# Reshaping a helical minibinder against a Ruminococcus relaxase domain

The surface to be covered is a patch of strands bearing hydrophobic side chains, bordered by loops rich in lysine and arginine. It belongs to a relaxase/mobilization nuclease domain-containing protein from Ruminococcus, and a 78-residue minibinder lays two helices across it.

Target sequence: MVLVKLKRDTYGVASDYLRMSLEYIYNPDKAKHMNGFGVSTHDAETTQSQFDYVKHYFHRTADNPLVHLIVSFPKEVKTLEKAIELAYYIAFYFKDEYQVIWVIHYKATERSFYHIHLILNPVSFKTGLLYNTSRPNMAYFCDWIESRTHMKTLYFFADLTSSDDI

Starting binder: MKKLTEEEAEELIEKEIEKIMQEFALKIEQLYEYFEKKSGGNLTIEDEEELDEVELRLIEKMFDEIDDMEDKIMQMVQ

Predicted starting complex, target first:
Amino acid sequence: MVLVKLKRDTYGVASDYLRMSLEYIYNPDKAKHMNGFGVSTHDAETTQSQFDYVKHYFHRTADNPLVHLIVSFPKEVKTLEKAIELAYYIAFYFKDEYQVIWVIHYKATERSFYHIHLILNPVSFKTGLLYNTSRPNMAYFCDWIESRTHMKTLYFFADLTSSDDI
Amino acid sequence: MKKLTEEEAEELIEKEIEKIMQEFALKIEQLYEYFEKKSGGNLTIEDEEELDEVELRLIEKMFDEIDDMEDKIMQMVQ
């Protein structure tokens, strides 16, 4: 089973959050493979500048600077070559609307060997609208992953419903 | 012993997955609250790595519970 998680902003007002997040995932000791659509993966500063260009073009200056998704593969995905192939299919979901960088990390556990970090510009370069991270929209992303990987995919939601229909 | 159709088993599994996810979502929320309080809202890179490690362990335990539940329900299928 593939797991999709939206990484929480643990320090959401830091002026350097985008740069720090990019430098974290770009780290050559952890990163086994890196690629991007609509954005350079040369270095974190270049990536940040290219995200900022789109945000400036659409006048989006006050929002969360990034969307960080984590996709964990089951241990049946045993090779970097297979992880690269699947990551490309997964990232293709965003190709025509959002700048996206993805990085494959290796961390062996009992259930998984590879996971990918996707960092999106939340501002669509097509429309200027923000990426919608609601449960229904994340379900469409999971359906895309299932259709391309043939592996059941679960979105791990972190929002609690205690405040709405109590 | 109650017997289930495959369709009934799938529906029950979906409901149980939702319950298990909600249980672990509460545990993850408590983990994030712990680290926010510990750091005063200023997590270091080391704090984020520790948080990510503990969260990963919780998620793996969640999958173990899901697998165990699915196995039990599938034993009820005719």
């Amino acid at each position: 089973m593939v797991l999709v998680k939206l990484k929480r902003d643990t320090y959401g007002v830091a002026s350097d959050y985008l740069r720090m997040s990019l430098e974290y995932i770009y780290n050559p000791d952890k990163a086994k493979h890196m690629n991007g659509f609509g954005v350079s993966t040369h270095d974190a500063e270049t990536t940040q500048s290219q995200f900022d260009y789109v945000k400036h073009y659409f006048h989006r200056t006050a929002d969360n600077p990034l969307v960080h998704l984590i996709v964990s593969f089951p241990k049946e995905v045993k090779t970097l070559e297979k992880a690269i192939e699947l990551a490309y299919y997964i990232a293709f979901y965003f190709k025509d609307e959002y700048q996206v960088i993805w990085v494959i990390h290796y961390k062996a556990t009992e259930r998984s060997f590879y996971h990918i970090h996707l960092i999106l510009n939340p501002v669509s370069f097509k429309t200027g609208l923000l990426y919608n991270t609601s449960r229904p929209n994340m379900a469409y992303f999971c359906d895309w992953i299932e259709s391309r990987t043939h592996m059941k995919t679960l979105y791990f939601f972190a929002d609690l419903t205690s405040s709405d229909d109590i | 012993m109650k017997k289930l159709t495959e369709e009934e088993a799938e529906e029950l599994i979906e409901k149980e997955i939702e319950k298990i996810m909600q249980e672990f979502a509460l545990k993850i929320e408590q983990l994030y609250e712990y680290f926010e309080k510990k750091s005063g809202g200023n997590l270091t890179i080391e704090d984020e790595e520790e948080l990510d490690e503990v969260e990963l362990r919780l998620i793996e335990k969640m999958f173990d519970e899901i697998d165990d539940m699915e196995d039990k329900i599938m034993q009820m299928v005719q």

Every structure and binding effect here is computed, not measured. Each mutant carries substitutions in the binder and is compared with the incumbent, the best design so far. The substitutions come in groups, so their individual effects remain uncertain.

## Met21Phe + Glu29Ile + Asp67Glu

If this mutant were made, would it lose grip on the target?

Result: Yes, its predicted grip loosens. In the starting binder, Met21 rests on target Leu154, Phe156 and Phe157, while Glu29 and Asp67 pair with target Arg8 and Arg111. The mutant cannot be placed reliably, so crowding by the ring or loss of the Arg8 salt bridge is only conjecture.

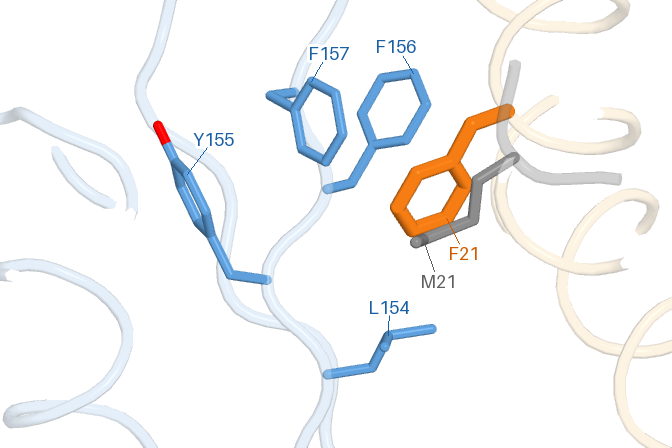
Met21Phe beside target Leu154, Phe156 and Phe157, with the old side chain gray, the new one orange and target residues blue. Dashes in these pictures mark polar contacts in a single prediction; the discussion ignores those that don't recur across predictions.

## Met21Gln + Leu51Tyr + Glu53Asp

Does this mutant enhance binding to the target?

Result: Yes, predicted binding is enhanced, and it becomes the incumbent. Gln21, polar but similar in shape to methionine, keeps the same three partners. Asp53 still pairs with target Lys107, and Tyr51 grazes target Arg8 where leucine grazed Thr10. These contacts do not explain the gain.

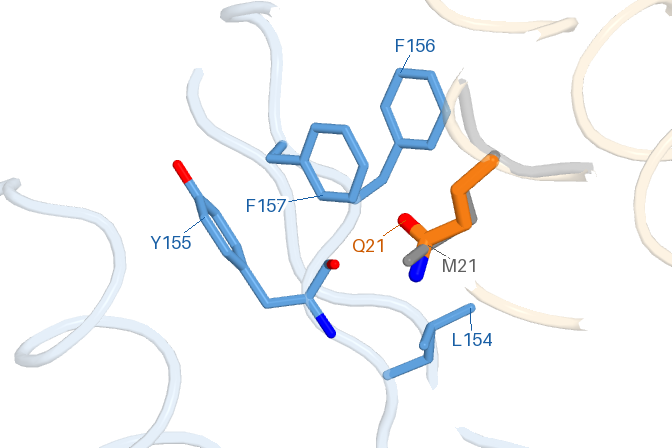
Met21Gln with target Leu154 through Phe157.

## Glu48Asn + Glu60Pro

True or false: these substitutions weaken the binder.

Result: True, it is predicted to be weaker. On the second helix, Asn48 trades a salt bridge with target Lys7 for a hydrogen bond and loses its bond to Thr10. Pro60 gives up target Thr109 and, lacking a backbone NH, may disturb the helix.

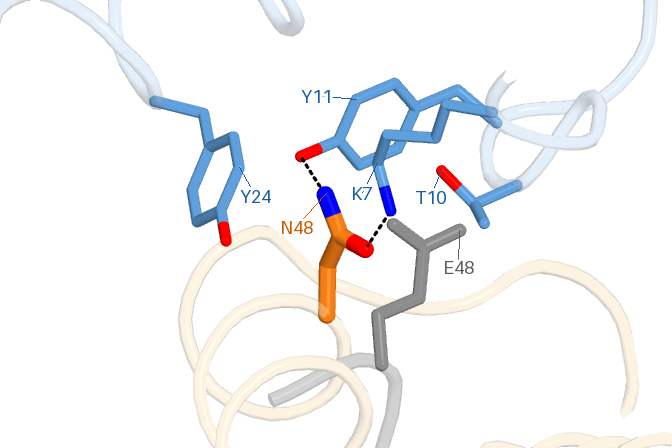
Glu48Asn with target Lys7, Thr10, Tyr11 and Tyr24.

## Val54Lys + Phe63Ile + Asp64Val

Say what this mutant does to the interaction.

Result: Nothing notable; the modelled interaction holds, and the incumbent stays. Position 54 has no lasting target contact either way. Phe63 touches target Met1, Leu3, Arg111 and Leu154, but Ile63 keeps only Arg111. Val64 sheds both a salt bridge to Arg111 and a like-charge approach to target Glu110, which may offset each other.

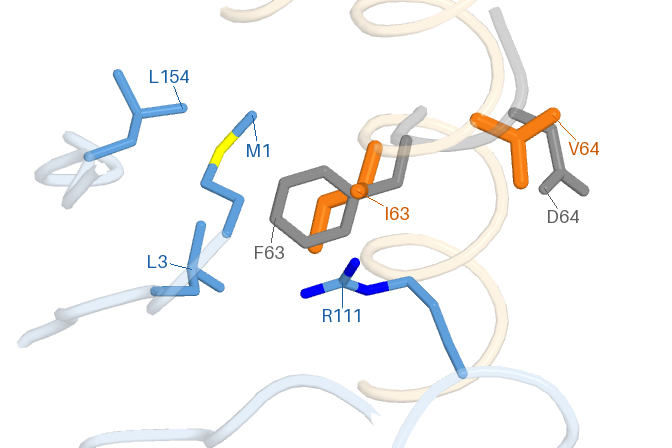
Phe63Ile + Asp64Val with target Met1, Leu3, Arg111 and Leu154.

## Tyr32Phe + Glu60Met

Would this mutant lose its hold on the target?

Result: Yes, the computed hold loosens. Phe32, on the first helix, still lies against target Arg8 and Thr10, and Met60 against Thr109 and Arg111. However, hydrogen bonds from position 60 to Thr109 and from binder Glu48 to Thr10 disappear, a possible cost.

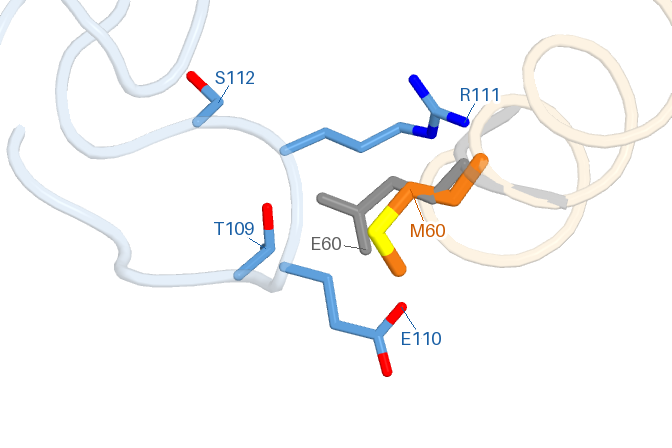
Glu60Met with target Thr109 through Ser112.

## Tyr32Arg + Tyr51Ile + Phe63Trp

Is binding enhanced by these substitutions?

Result: No, predicted binding is diminished. Arg32 hydrogen-bonds to target Thr10, but gives up the ring's packing and brings positive charge near target Lys7, a likely penalty. Ile51 loses the light contact with target Arg8, and Trp63, despite its bulk, loses target Leu154.

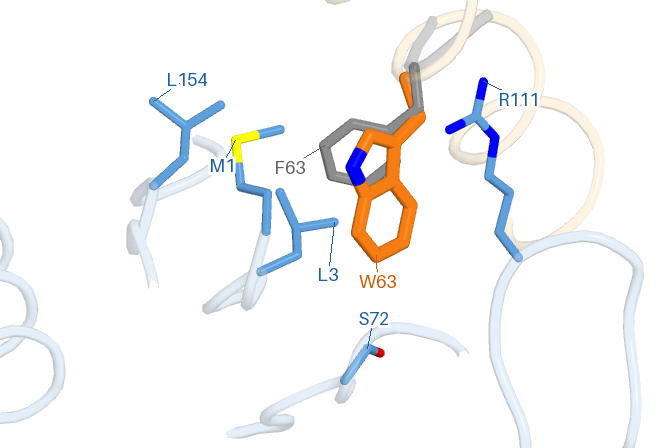
Phe63Trp with target Met1, Leu3, Ser72, Arg111 and Leu154.

## Leu56Gln + Phe63Ile

True or false: this pair makes a weaker binder.

Result: False, it is predicted to be stronger and becomes the incumbent. Gln56 leaves target Lys107 and brushes Lys5 and Thr109. Ile63 keeps target Met1, Leu3 and Arg111, while binder Glu70 gains a salt bridge to target Lys152. An aromatic ring at 63 seems unnecessary, but Ile63 also appears in the earlier neutral mutant and cannot claim the gain.

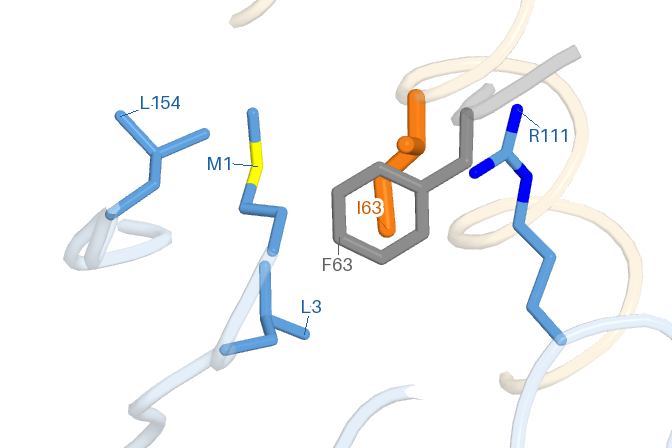
Phe63Ile with target Met1, Leu3, Arg111 and Leu154.

## Tyr32Glu + Ile66Gln

What does this pair do to the interaction?

Result: It greatly loosens the modelled interaction. Glu32 adds a salt bridge to target Arg8, but Gln66 loses isoleucine's faint contacts with target Met1 and Leu154. Binder Gln21 also loses its packing on target Phe156 and its bonds to the backbone of Tyr155 and Phe157. The new charge pair apparently cannot compensate.

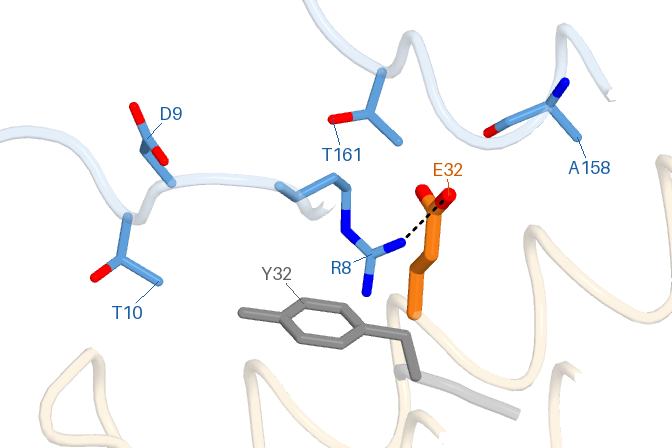
Tyr32Glu with target Arg8, Asp9, Thr10 and Ala158.

## Gln22Lys + Ile45Met + Glu48Ile

If made, would this mutant lose grip?

Result: No, its predicted grip tightens, and it takes over as incumbent. Lys22 lies on target Phe157 as glutamine did. Met45 reaches target Tyr24, where isoleucine had no steady partner. Ile48 abandons glutamate's salt bridge and hydrogen bonds but stays against target Thr10 and Tyr11. Hydrophobic packing may suit this aromatic corner.

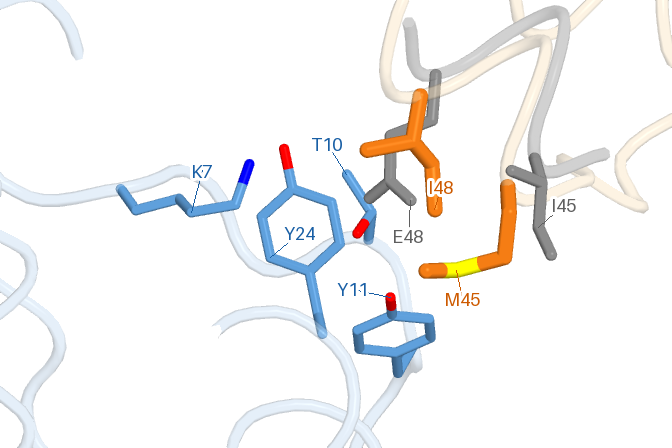
Glu48Ile + Ile45Met with target Lys7, Thr10, Tyr11 and Tyr24.

## Ile48Val + Glu49Lys + Met62Gln

Does this trio enhance binding?

Result: No, predicted binding is greatly diminished. No dependable bound structure emerges, so only the old contacts offer clues. Valine shortens the side chain on target Thr10 and Tyr11, lysine reverses the charge that paired with target Lys30, and glutamine replaces a hydrophobic partner of target Phe156.

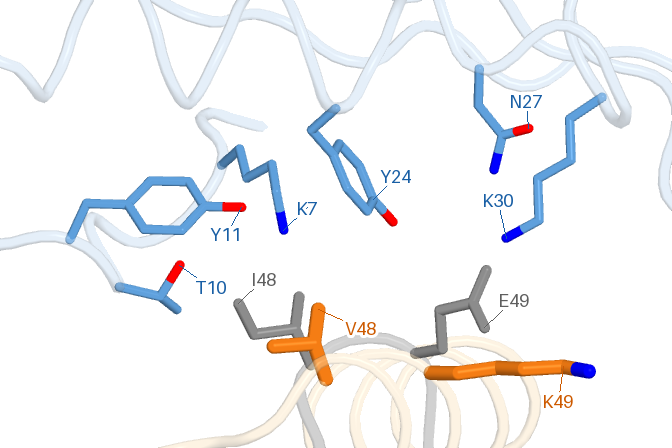
Ile48Val + Glu49Lys, laid onto the earlier design's pose, with target Thr10, Tyr11, Tyr24 and Lys30.

## Lys22Asn + Glu60Gln + Ile63Phe

True or false: this mutant binds more weakly.

Result: True, it is predicted to be far weaker. In the incumbent, Lys22 touches target Phe157, Glu60 bonds to Thr109 and the Glu110 backbone, and Ile63 covers Met1, Leu3 and Arg111. The mutant's placement is too uncertain to explain the loss, especially as earlier incumbents carry Phe63.

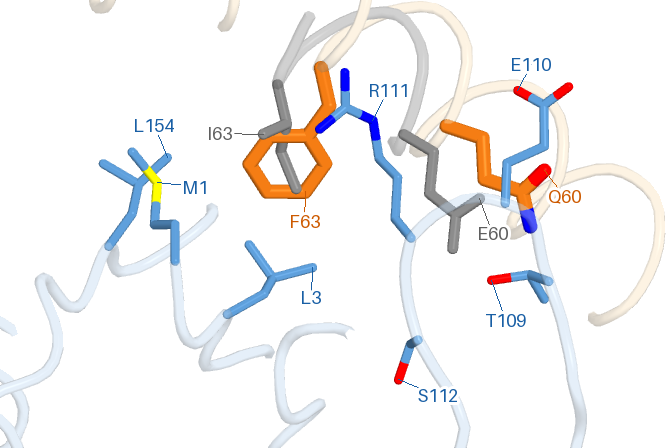
Ile63Phe + Glu60Gln with target Met1, Leu3, Thr109, Glu110 and Arg111.

## Glu49Val + Arg57Asp + Glu60Asn

Say what these substitutions do to the interaction.

Result: They tighten the modelled interaction, giving a new incumbent in a shifted pose. Val49 exchanges a salt bridge with target Lys30 for packing on Tyr24. Asp57 pairs with target Lys107, where arginine had no stable contact. Asn60 settles on target Phe113, so glutamate's hydrogen bonds are dispensable in this arrangement.

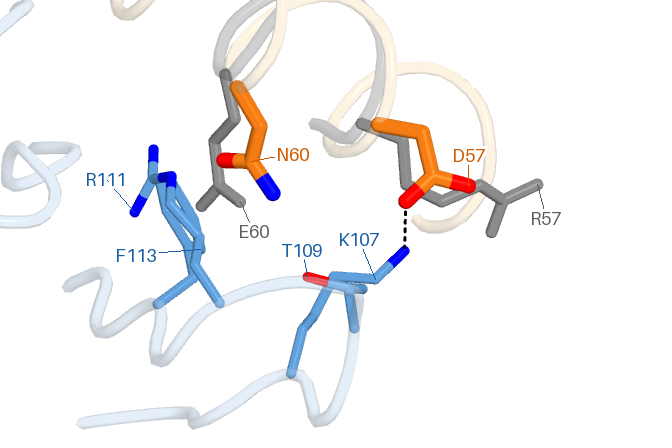
Glu60Asn + Arg57Asp with target Lys107, Thr109, Arg111 and Phe113, the old binder laid onto the new pose.

## Leu43Val + Asp57Glu + Ile63Trp

Would this mutant's grip slacken?

Result: Yes, the computed grip loosens sharply. In the binder's loop, Val43 sits more firmly on target Tyr11 than leucine did, but Glu57 loses the Lys107 salt bridge despite keeping its charge. Trp63 trades target Pro74 for Arg111 and Ser112. The pose shifts and binder Gln56 loses its bond to target Ser72, perhaps displaced by tryptophan's bulk.

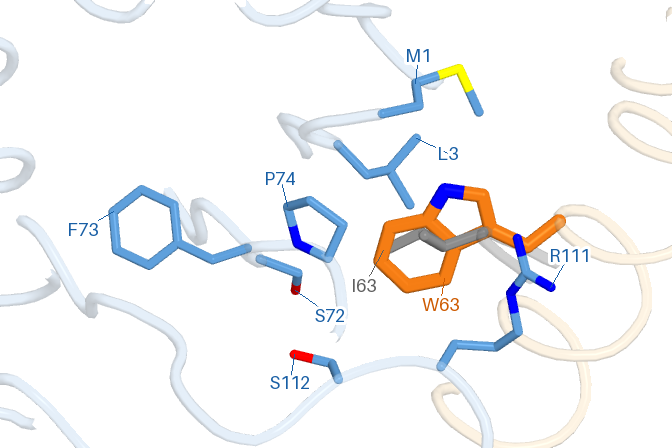
Ile63Trp with target Met1, Leu3, Ser72, Pro74, Arg111 and Ser112.

## Ile48Met + Val49Ile + Gln56His

Is binding enhanced in this mutant?

Result: No, predicted binding falls steeply. Met48 leaves target Tyr11 and only skims Met20 and Ser21, while Ile49 stays on Tyr24. Gln56 bonds to target Ser72 and lies against Lys107, Phe113 and His115; His56 retains just Lys107. A rigid ring may fit here less well than a flexible amide.

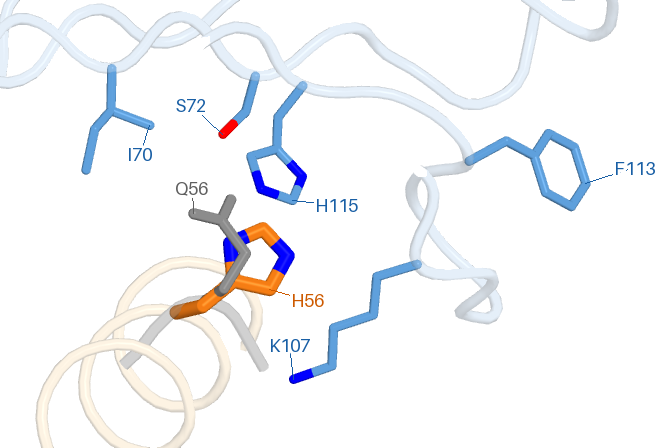
Gln56His with target Ser72, Lys107, Phe113 and His115.

## Glu14Arg + Ile48Leu + Glu70Asp

True or false: these substitutions weaken binding.

Result: True, predicted binding is much weaker. Position 14 stays clear of the target, and Asp70 keeps its salt bridge to target Lys152 but loses the packing. Leu48 leaves target Tyr11 and merely grazes Thr10, and binder Asp52 loses target Tyr24. Isoleucine's particular shape may matter at 48.

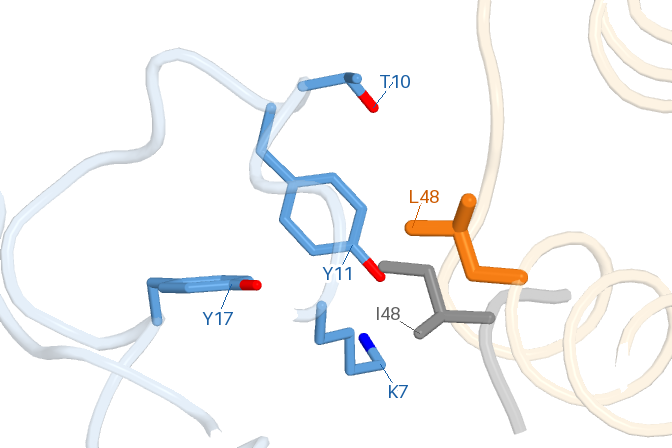
Ile48Leu with target Lys7, Thr10, Tyr11 and Tyr17.

## Asp52Met + Glu70Ala

What happens to the interaction with this pair?

Result: The modelled interaction tightens, and the mutant becomes the incumbent. Asp52 pairs with target Lys7 and hydrogen-bonds to Tyr24; in a shifted pose, Met52 instead nestles among target Tyr17, Ser21, Tyr24 and His68. Ala70 relinquishes target Lys152. Filling a largely aromatic site plausibly outweighs the lost salt bridges.

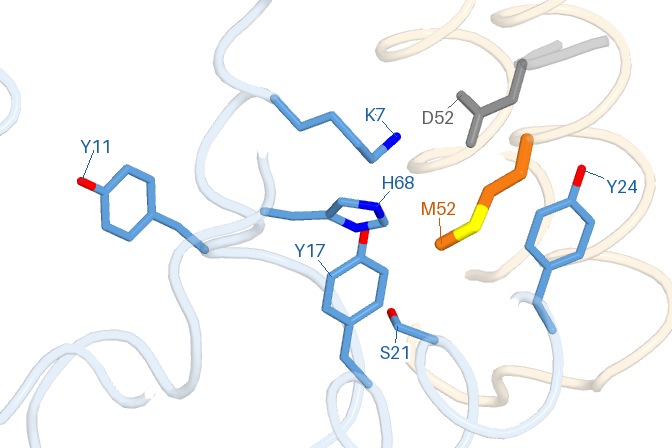
Asp52Met with target Lys7, Tyr17, Ser21, Tyr24 and His68.

## What the predictions favor

The Asp52Met + Glu70Ala mutant is the best design overall, predicted to bind far better than the start, with a confidently modelled interface.

Final binder: MKKLTEEEAEELIEKEIEKIQKEFALKIEQLYEYFEKKSGGNLTMEDIVEYMDVEQDLINKMIDEIDDMADKIMQMVQ

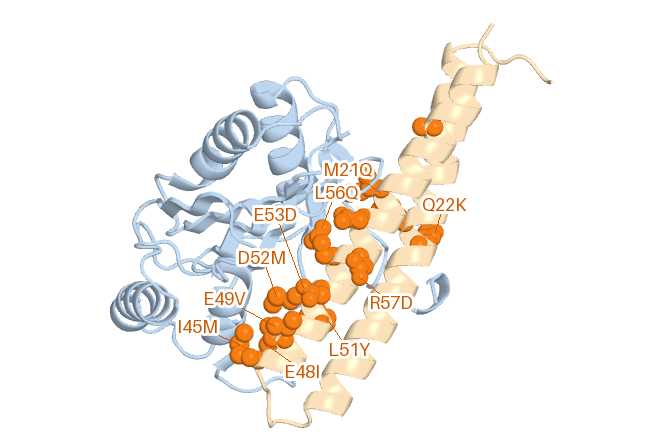
The final complex, with the target pale blue, the binder pale orange and side chains that differ from the start as orange spheres.

The predictions favor hydrophobic side chains at binder positions 43, 45, 48 and 52, covering target Tyr17, Met20 and Tyr24, with isoleucine at 48 and methionine at 52. Binder Ile28, Ile59, Met62 and Ile63 cover target Leu3, Ile70 and Phe156. Glutamines at 21 and 56 combine packing with hydrogen bonds, to the target's Phe157 backbone and His115 respectively.

Acidic side chains suit the basic border: binder Glu29 meets target Arg8, Asp53 meets Lys30, Glu55 meets Lys5 and Lys7, Asp57 meets Lys107, and Asp68 and Asp71 meet Arg111.

Although each is tested only alongside other substitutions, the predictions argue against replacing Tyr32 or Ile48, and against lysine at 49, histidine at 56, proline at 60 and tryptophan at 63.